# Mutating a minibinder against dethiobiotin synthase

The target is dethiobiotin synthase from Pasteurellaceae, possibly just one domain of it.

Target sequence: MGKVLFVSGIDTDIGKSIATGYYAKHLMQQGYSVITQKMVQTGCQDISTDIIVHRKIQGIALTEEDRQGITCPYLFDYPCSPHLSARLQQTCIDEKTIEKSTALLAQNYDYVLLEGAGA

Starting binder: GRIVPVLVAEIDGAGNFTRVFRVNVYLDFGEDPDVPDAYVTARESADEPIEPSSLGDRPLSERQARRLRRRARRRARHYSPAEARALYEASLR

A model of the two together, with the target as the first chain:
């Protein structure tokens, strides 16, 4: 099982996705297999824009897990808070669903970087 | 350049938040032509710095590495596992 690292912005969320992507690249340069994961992203359709940014920084194509939605279990159109977006789409954010996705990723990667906050 | 600090916390197989440390990503957009686009350092504490790593095509010089270590040390702050869990829970709201 790979290591799970929770990544959060300090004081502000500005640049957090960029920093997560570069930390993933840093670990890859050390010889590890690395994937990033979101819990929720709002204001977005199809594939998480934060995940797209991560993969560009890592220098890899979108993965099968990305296409399956495992790396961003909750993707909402409305550009507001996670709980409000979920309410507007008549959905509940379930932490167990997020944990299950993280565990699946940890089976196949040395590191899973779980990006928190924002969207 | 610009510094983007993030908190990093390990989550173990039982769901516990354990080791917490800080990662700084230094973005250099041409202020020093000998410095790559980005660098990463991580600190578990003020006394345990992790070596800066070049993320660009150019290796770090010893002078650049010393400068980045000093900047990372000055910005260090300790976060507890409880603080990290609180940030995780806030991410769902």
């Amino acid at each position: 099982m790979g290591k799970v690292l929770f990544v959060s912005g300090i004081d502000t969320d500005i640049g957090k996705s960029i920093a997560t992507g570069y930390y993933a690249k840093h670990l890859m340069q050390q010889g590890y297999s690395v994937i990033t994961q979101k819990m929720v992203q709002t204001g977005c359709q199809d594939i998480s824009t934060d995940i797209i940014v991560h993969r560009k920084i890592q220098g890899i194509a979108l993965t099968e897990e990305d296409r399956q939605g495992i790396t961003c279990p909750y993707l909402f159109d409305y550009p507001c808070s996670p709980h409000l977006s979920a309410r507007l789409q008549q959905t509940c954010i379930d932490e167990k669903t997020i944990e299950k996705s993280t565990a699946l990723l940890a089976q196949n990667y040395d590191y899973v970087l779980l990006e928190g906050a924002g969207a | 350049g610009r510094i983007v600090p993030v908190l990093v916390a390990e989550i173990d197989g039982a769901g516990n938040f354990t080791r917490v440390f800080r990662v700084n990503v230094y973005l250099d957009f041409g202020e020093d032509p000998d410095v790559p686009d980005a660098y990463v350092t991580a600190r578990e504490s003020a006394d345990e710095p992790i070596e800066p790593s070049s993320l660009g095509d150019r290796p770090l010089s010893e002078r650049q590495a010393r400068r980045l270590r000093r900047r990372a040390r000055r910005r260090a702050r300790h976060y507890s596992p409880a603080e990290a869990r609180a940030l995780y829970e806030a991410s769902l709201r």

The structures here are all modeled, so read every effect on binding as a prediction rather than a measurement.

## 1. Positions 17 and 23

What F to L at position 17 and V to A at position 23 do, basically, is sharply reduce predicted binding. In the starting binder, our parent, F17 rests on target F6 and V23 on target Y23. The candidate has no reliable docked structure. Both side chains shrink, so lost hydrophobic packing is a plausible cause.

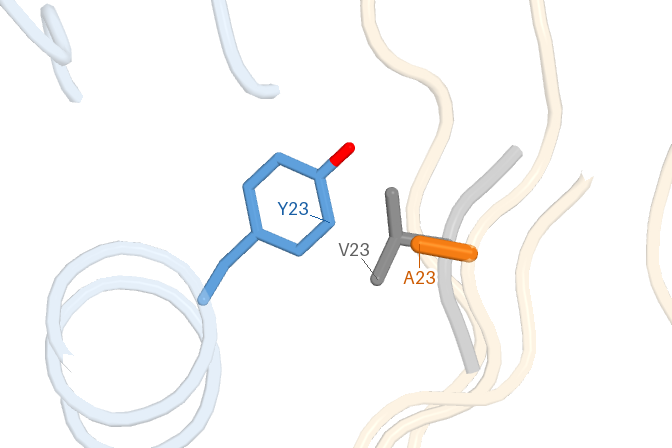
V to A at position 23 beside target Y23, with the old side chain gray, the new one orange and the target's residues blue. Each close-up shows one of several predicted models, with close polar atoms joined by dashes; the discussion ignores those that don't recur across predictions.

## 2. Positions 22 and 91

With R to K at position 22 and S to G at position 91, predicted affinity probably stays level with the parent, which is kept. Lysine lies against target I10 just as arginine does. Glycine gives up serine's packing on target G116 and A117 and its hydrogen bond to the A117 backbone, suggesting those contacts are dispensable here.

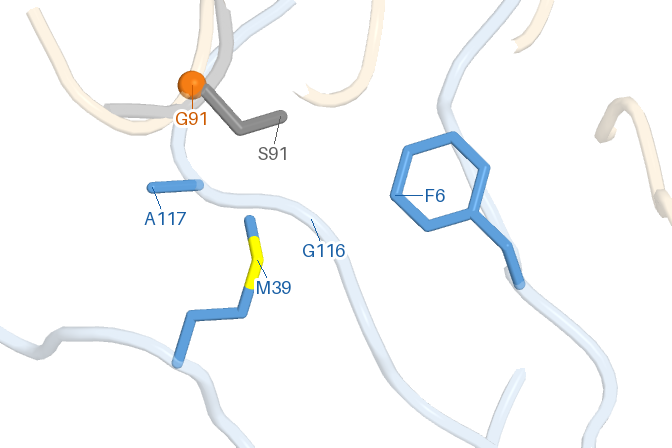
S to G at position 91, with target F6, M39, G116 and A117.

## 3. Positions 8, 84 and 87

V to T at position 8, A to K at position 84 and L to I at position 87, when placed in the parent, shift predicted binding very unfavorably. The parent's V8 contacts target L5 and Y23, its A84 grazes target F6, and its L87 covers target F6 and S8. The candidate cannot be placed confidently, perhaps because a hydroxyl and a charge suit these greasy surfaces poorly.

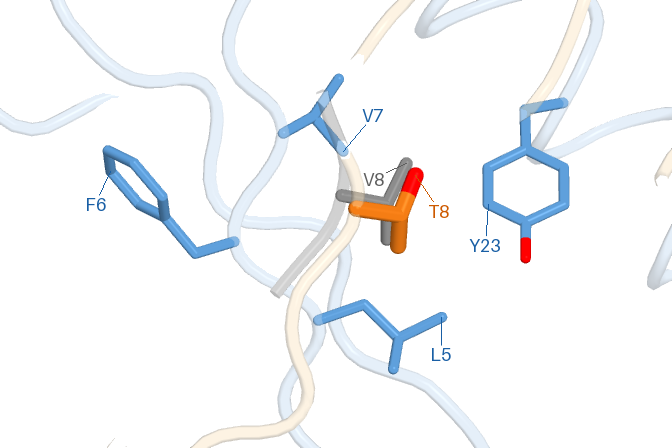
V to T at position 8, with target L5, F6, V7 and Y23.

## 4. Positions 11, 55 and 88

Flag on I to F at position 11, L to V at position 55 and Y to M at position 88: possible loss of predicted affinity. Binder F11 keeps the backbone hydrogen bond to target V4 but loses the packing on V4 and F6. Binder V55 lets go of target Y22, K25 and H26, while binder M88 holds target F6 without reaching M39 or L114. Packing thins at every mutated site, so the blame cannot be assigned.

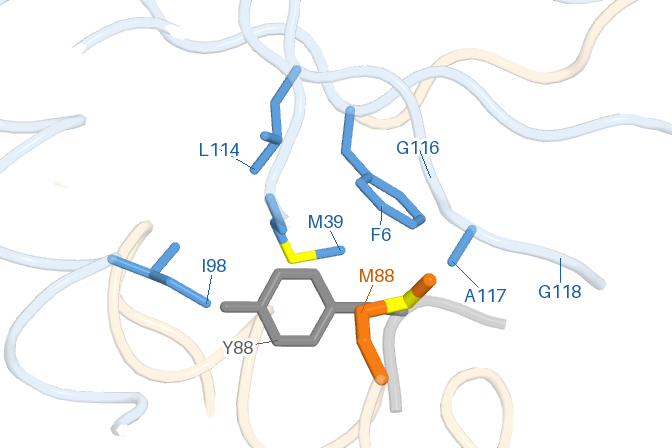
Y to M at position 88, with target residues including F6, M39 and L114.

## 5. Positions 7, 40 and 55

When introduced into this binder, L to E at position 7, V to I at position 40 and L to V at position 55 improve predicted binding, making this candidate the parent. Binder I40 keeps the contact with target H26 and adds target Y23. Binder E7 preserves the backbone bond to target S8 and the packing on I10, and this time V55 retains leucine's contacts. Isoleucine's extra reach toward an aromatic ring may explain the gain, though it is not tested alone.

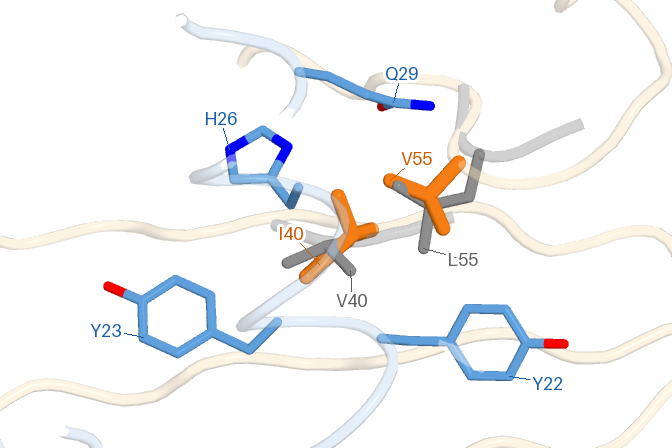
L to V at position 55 and V to I at position 40, with target Y22, Y23, H26 and Q29.

## 6. Positions 10 and 54

What E to F at position 10 and S to Q at position 54 do is cut predicted binding severely. In the parent, E10 lies against target L5 and S54 only brushes target Q29. The candidate gives no trustworthy complex, so the cause stays open, although a rigid ring might crowd the paired strands.

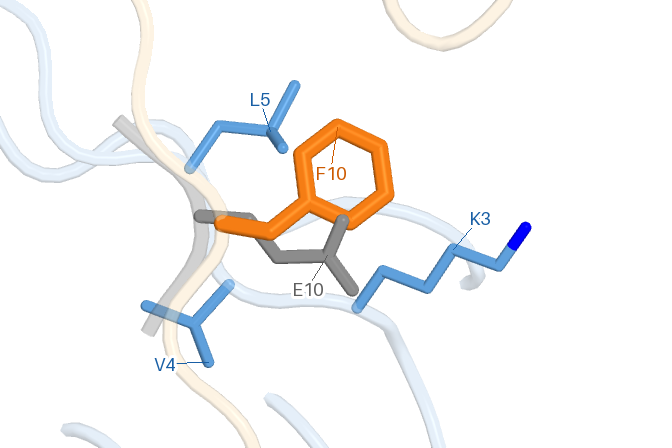
E to F at position 10, with target K3, V4 and L5.

## 7. Positions 38 and 40

With A to I at position 38 and I to K at position 40, predicted affinity probably sinks far below the parent's. Binder A38 sits on target Y22, and binder I40 on target Y23 and H26. No dependable pose emerges after the change. Added bulk or a partly buried charge could each disturb this aromatic helix face.

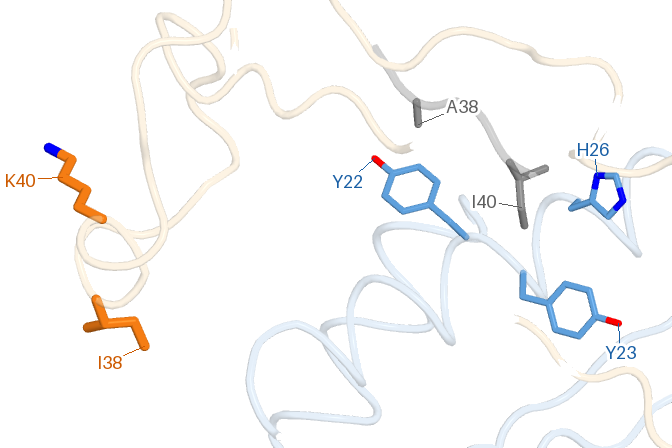
I to K at position 40 and A to I at position 38, laid onto the parent's pose beside target Y22, Y23 and H26.

## 8. Positions 42 and 87

Placed in the parent, A to N at position 42 and L to I at position 87 shift computed binding unfavorably. Neither residue at binder position 42 makes a lasting target contact. Binder L87 reaches target F6, S8 and I10, whereas I87 keeps only F6. Isoleucine branches nearer the backbone and is less suited to a helix, which may matter here.

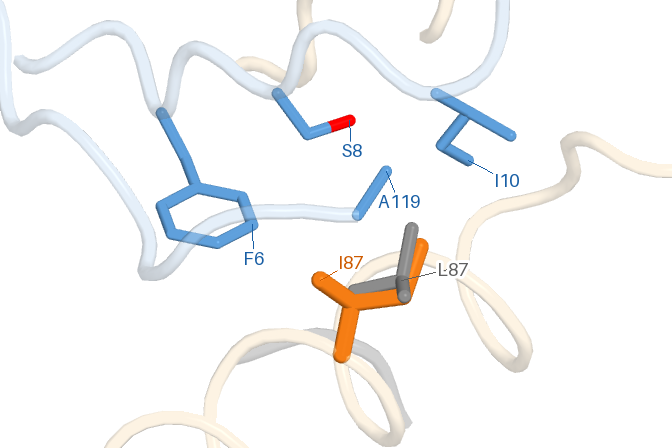
L to I at position 87, with target F6, S8, I10 and A119.

## 9. Positions 21, 27 and 55

Flag on F to I at position 21, L to Y at position 27 and V to L at position 55: possible large loss of predicted affinity. Binder position 21 skims target Y23 either way, while position 27 trades target Y22 for I18. Binder L55 still meets target Y22 and H26, its backbone bond moving from K25 to Q29. Since the starting binder accommodates L55, I suspect the other mutations more.

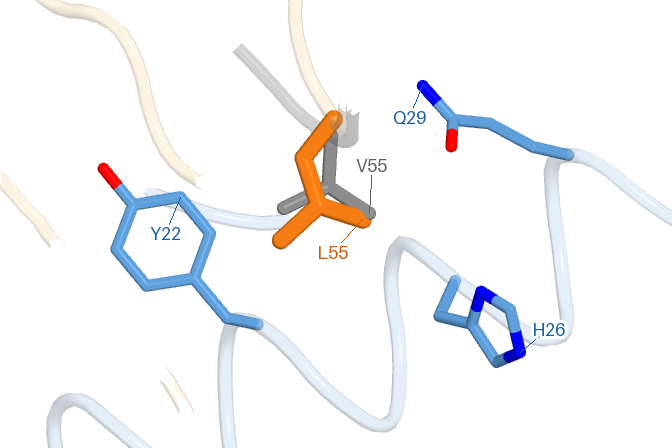
V to L at position 55, with target Y22, H26 and Q29.

## 10. Positions 5 and 35

Introduced together, P to S at position 5 and V to E at position 35 improve modeled binding, and both carry forward. Binder P5 hardly meets target T12, whereas S5 makes a backbone hydrogen bond to target D11. Binder position 35 has no stable contact before or after, and binder G56 gains a backbone bond to target Q29. Removing proline frees an amide and relaxes the strand, a plausible benefit, though E35 may contribute indirectly.

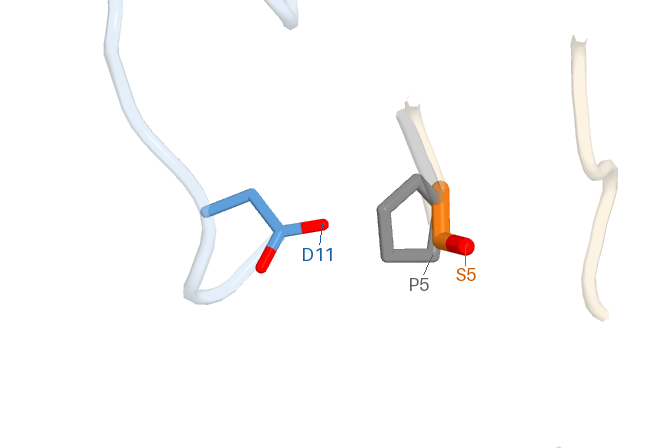
P to S at position 5, with target D11.

## 11. Positions 9 and 56

What A to L at position 9 and G to Q at position 56 do, basically, is greatly reduce predicted binding. Binder L9 keeps its backbone pairing with target F6 and adds packing there. Binder Q56 loses glycine's bond to target Q29, though neighboring V55 picks one up, and binder R93 loses its backbone bond to target H83. Leucine may be too bulky, or the loop may need glycine's flexibility.

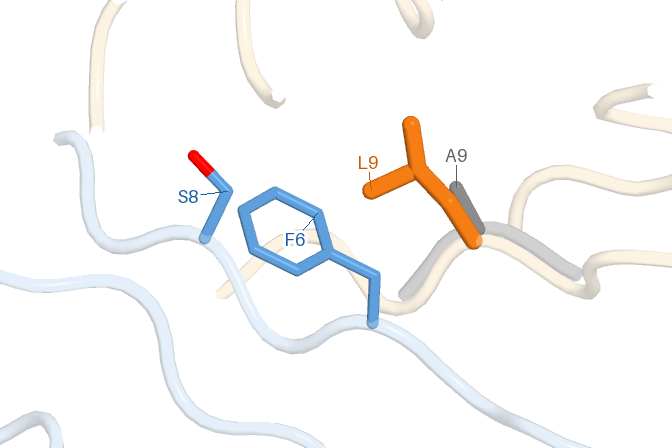
A to L at position 9, with target F6 and S8.

## 12. Positions 55 and 87

With V to K at position 55 and L to F at position 87, expected affinity probably falls far below the parent's. Binder F87 retains contact with target F6 and S8. Binder K55, however, abandons target Y22, K25 and H26, and binder V8 and I40 come off target Y23. That pattern points toward the lysine loosening the grip on the target helix, without clearing the phenylalanine.

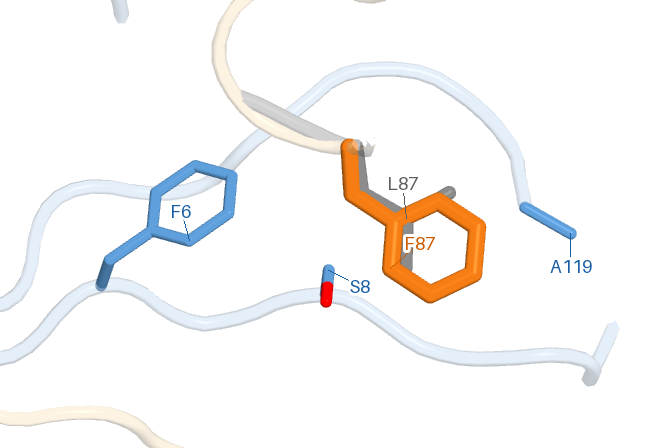
L to F at position 87, with target F6, S8 and A119.

## 13. Positions 54 and 93

S to R at position 54 and R to Y at position 93, when placed in the parent, move predicted binding unfavorably. Binder S54 has a backbone hydrogen bond to target Q29, and binder R93 has one to target H83. Both give way to glancing contacts, suggesting that a side chain swap can cost a backbone bond by repositioning a loop.

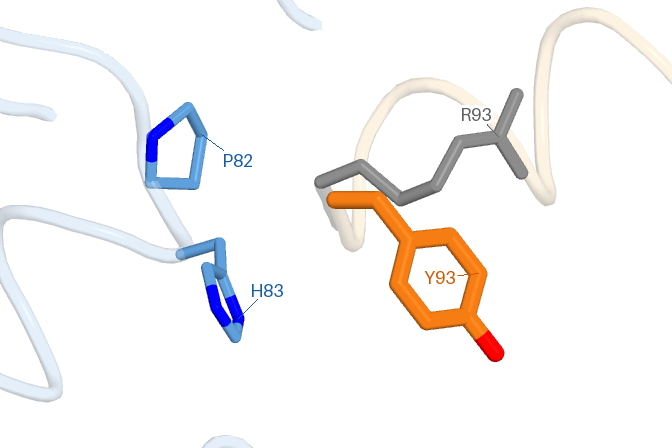
R to Y at position 93, with target P82 and H83.

## 14. Positions 4 and 92

Flag on V to D at position 4 and L to R at position 92: possible drop in computed affinity. Binder D4 loses valine's packing on target G15 and A19, and binder V6 leaves target K16. Binder R92 keeps the contacts with target M39 and E95 and adds a salt bridge to E95. The bridge apparently cannot offset the lost packing or the cost of stripping water from new charges.

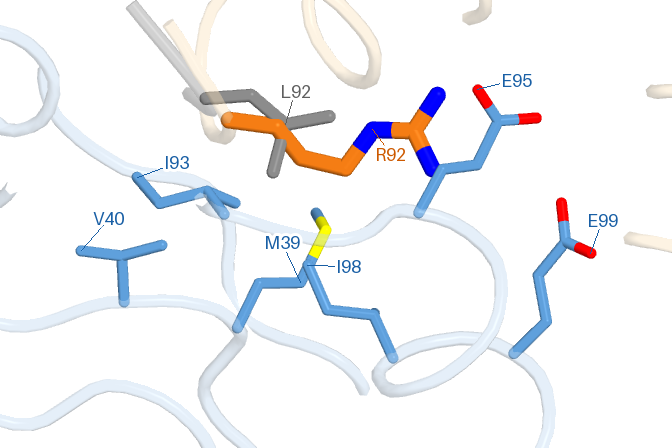
L to R at position 92, with target residues including M39 and E95.

## 15. Positions 55 and 88

When introduced into this binder, V to E at position 55 and Y to K at position 88 badly impair predicted binding. The parent's V55 sits on target Y22, K25 and H26, while its Y88 covers target F6, M39 and L114 and hydrogen-bonds to E95. Neither replacement holds a steady contact, and the binder shifts position. Charges likely make poor substitutes on these largely nonpolar patches.

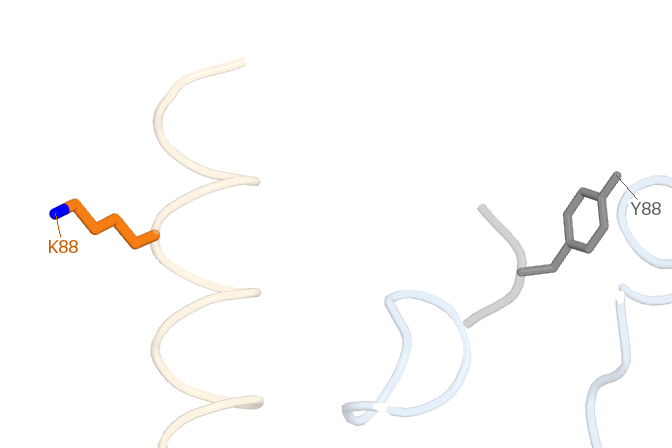
Y to K at position 88, with the parent laid onto the new pose and no target residue near enough to draw.

## 16. Positions 40 and 84

With I to K at position 40 and A to I at position 84, modeled affinity probably lands far below the parent's. Binder I84 packs against target F6, which alanine only grazes. Binder K40 swaps target Y23 and H26 for Y22, and binder V8 and V55 also lose contacts on that helix. Both candidates carrying K40 fare very poorly, which implicates lysine without isolating it.

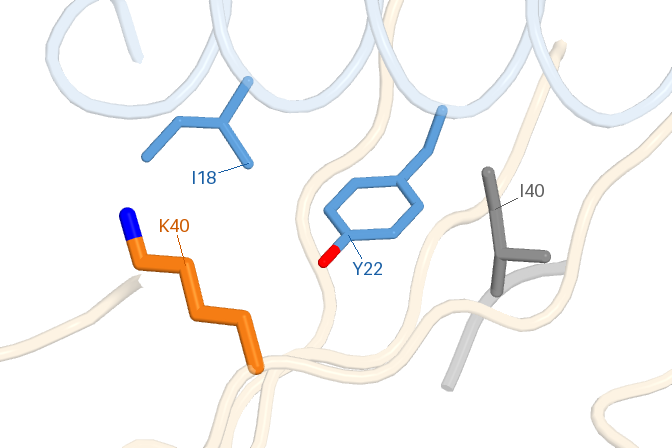
I to K at position 40, with the parent laid onto the new pose beside target I18 and Y22.

## 17. Positions 9 and 23

Placed in the parent, A to P at position 9 and V to I at position 23 shift predicted binding steeply downward. Binder I23 still meets target Y23, and binder P9 keeps a backbone bond to target F6 while adding packing. Elsewhere, binder V6, V8 and L87 lose target K16, Y23 and S8 respectively, though other contacts form. Proline lacks an amide hydrogen and may distort the strand pairing.

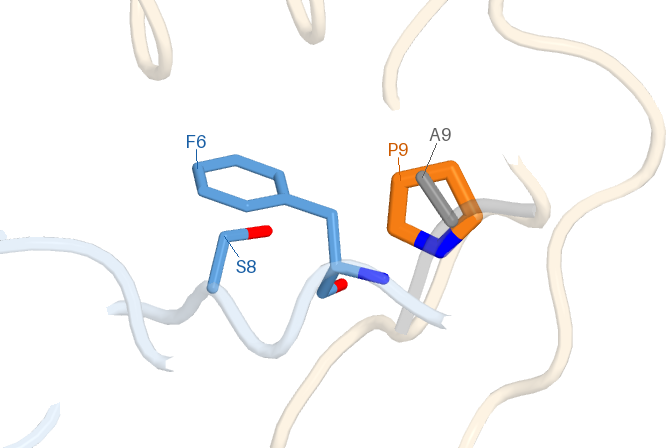
A to P at position 9, with target F6 and S8.

## 18. Positions 9 and 91

Flag on A to P at position 9 and S to L at position 91: possible major loss of predicted affinity. Binder P9 stays with target F6, but the pose changes. Binder position 91 moves from target G116 and A117 to V53, K56 and I57, and binder F17 and Y88 leave target F6. Proline is again suspect, though leucine may also overfill serine's spot.

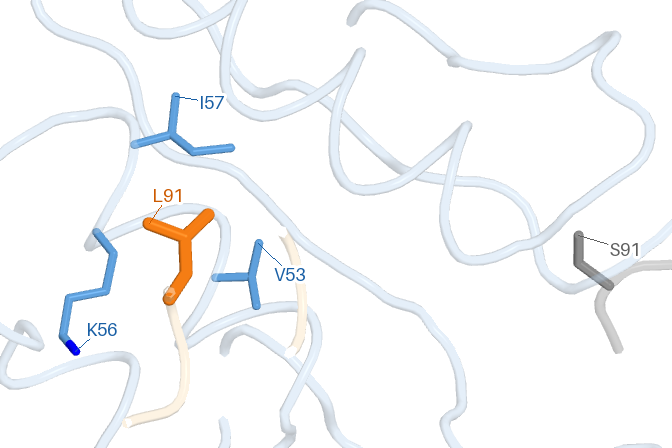
S to L at position 91, with the parent laid onto the new pose beside target V53, K56 and I57.

## 19. Positions 11 and 26

When introduced into this binder, I to L at position 11 and Y to L at position 26 improve predicted binding, and both are kept. Binder L11 retains backbone pairing and packing with target V4 but drops F6, while binder position 26 has no steady contact either way. Binder E7 gains packing on target I10, and binder R85 forms a salt bridge with target E95. The contacts at the mutated sites don't explain the gain.

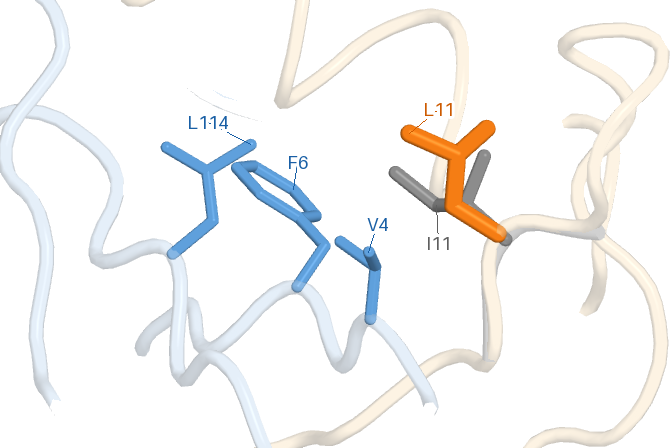
I to L at position 11, with target V4, F6 and L114.

## The resulting binder

Candidate 19 is the best overall, with predicted binding far better than the start. It combines the mutations of candidates 5, 10 and 19, giving the binder S5, E7, L11, L26, E35, I40 and V55.

Final sequence: GRIVSVEVAELDGAGNFTRVFRVNVLLDFGEDPDEPDAYITARESADEPIEPSSVGDRPLSERQARRLRRRARRRARHYSPAEARALYEASLR

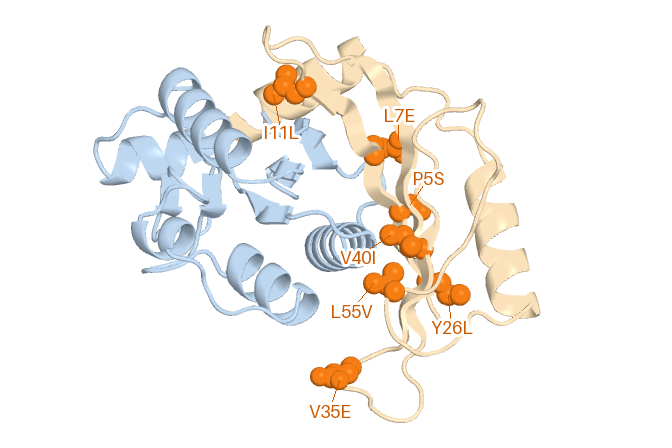
The final complex, with the target pale blue, the binder pale orange and side chains that differ from the start as orange spheres.

## What this target wants

Because mutations always arrive in groups, each preference is an inference. The predictions favor a binder strand whose positions 7, 9 and 11 pair backbone to backbone with target S8, F6 and V4. Along that strand they favor valine at 4 and 8, serine over proline at 5, a small alanine at 9 and leucine at 11.

Against target Y22, Y23 and H26, they favor modest aliphatic side chains: binder V23, L27, A38, I40 and V55. On the patch around target F6, M39 and L114, they favor larger hydrophobes: binder F17, L87, Y88 and L92.

They argue against charge at binder positions 4, 40, 55 and 88, leucine or proline at 9, isoleucine at 87, and loop changes that cost backbone hydrogen bonds. In these models, a new salt bridge does not rescue a candidate that gives up hydrophobic packing.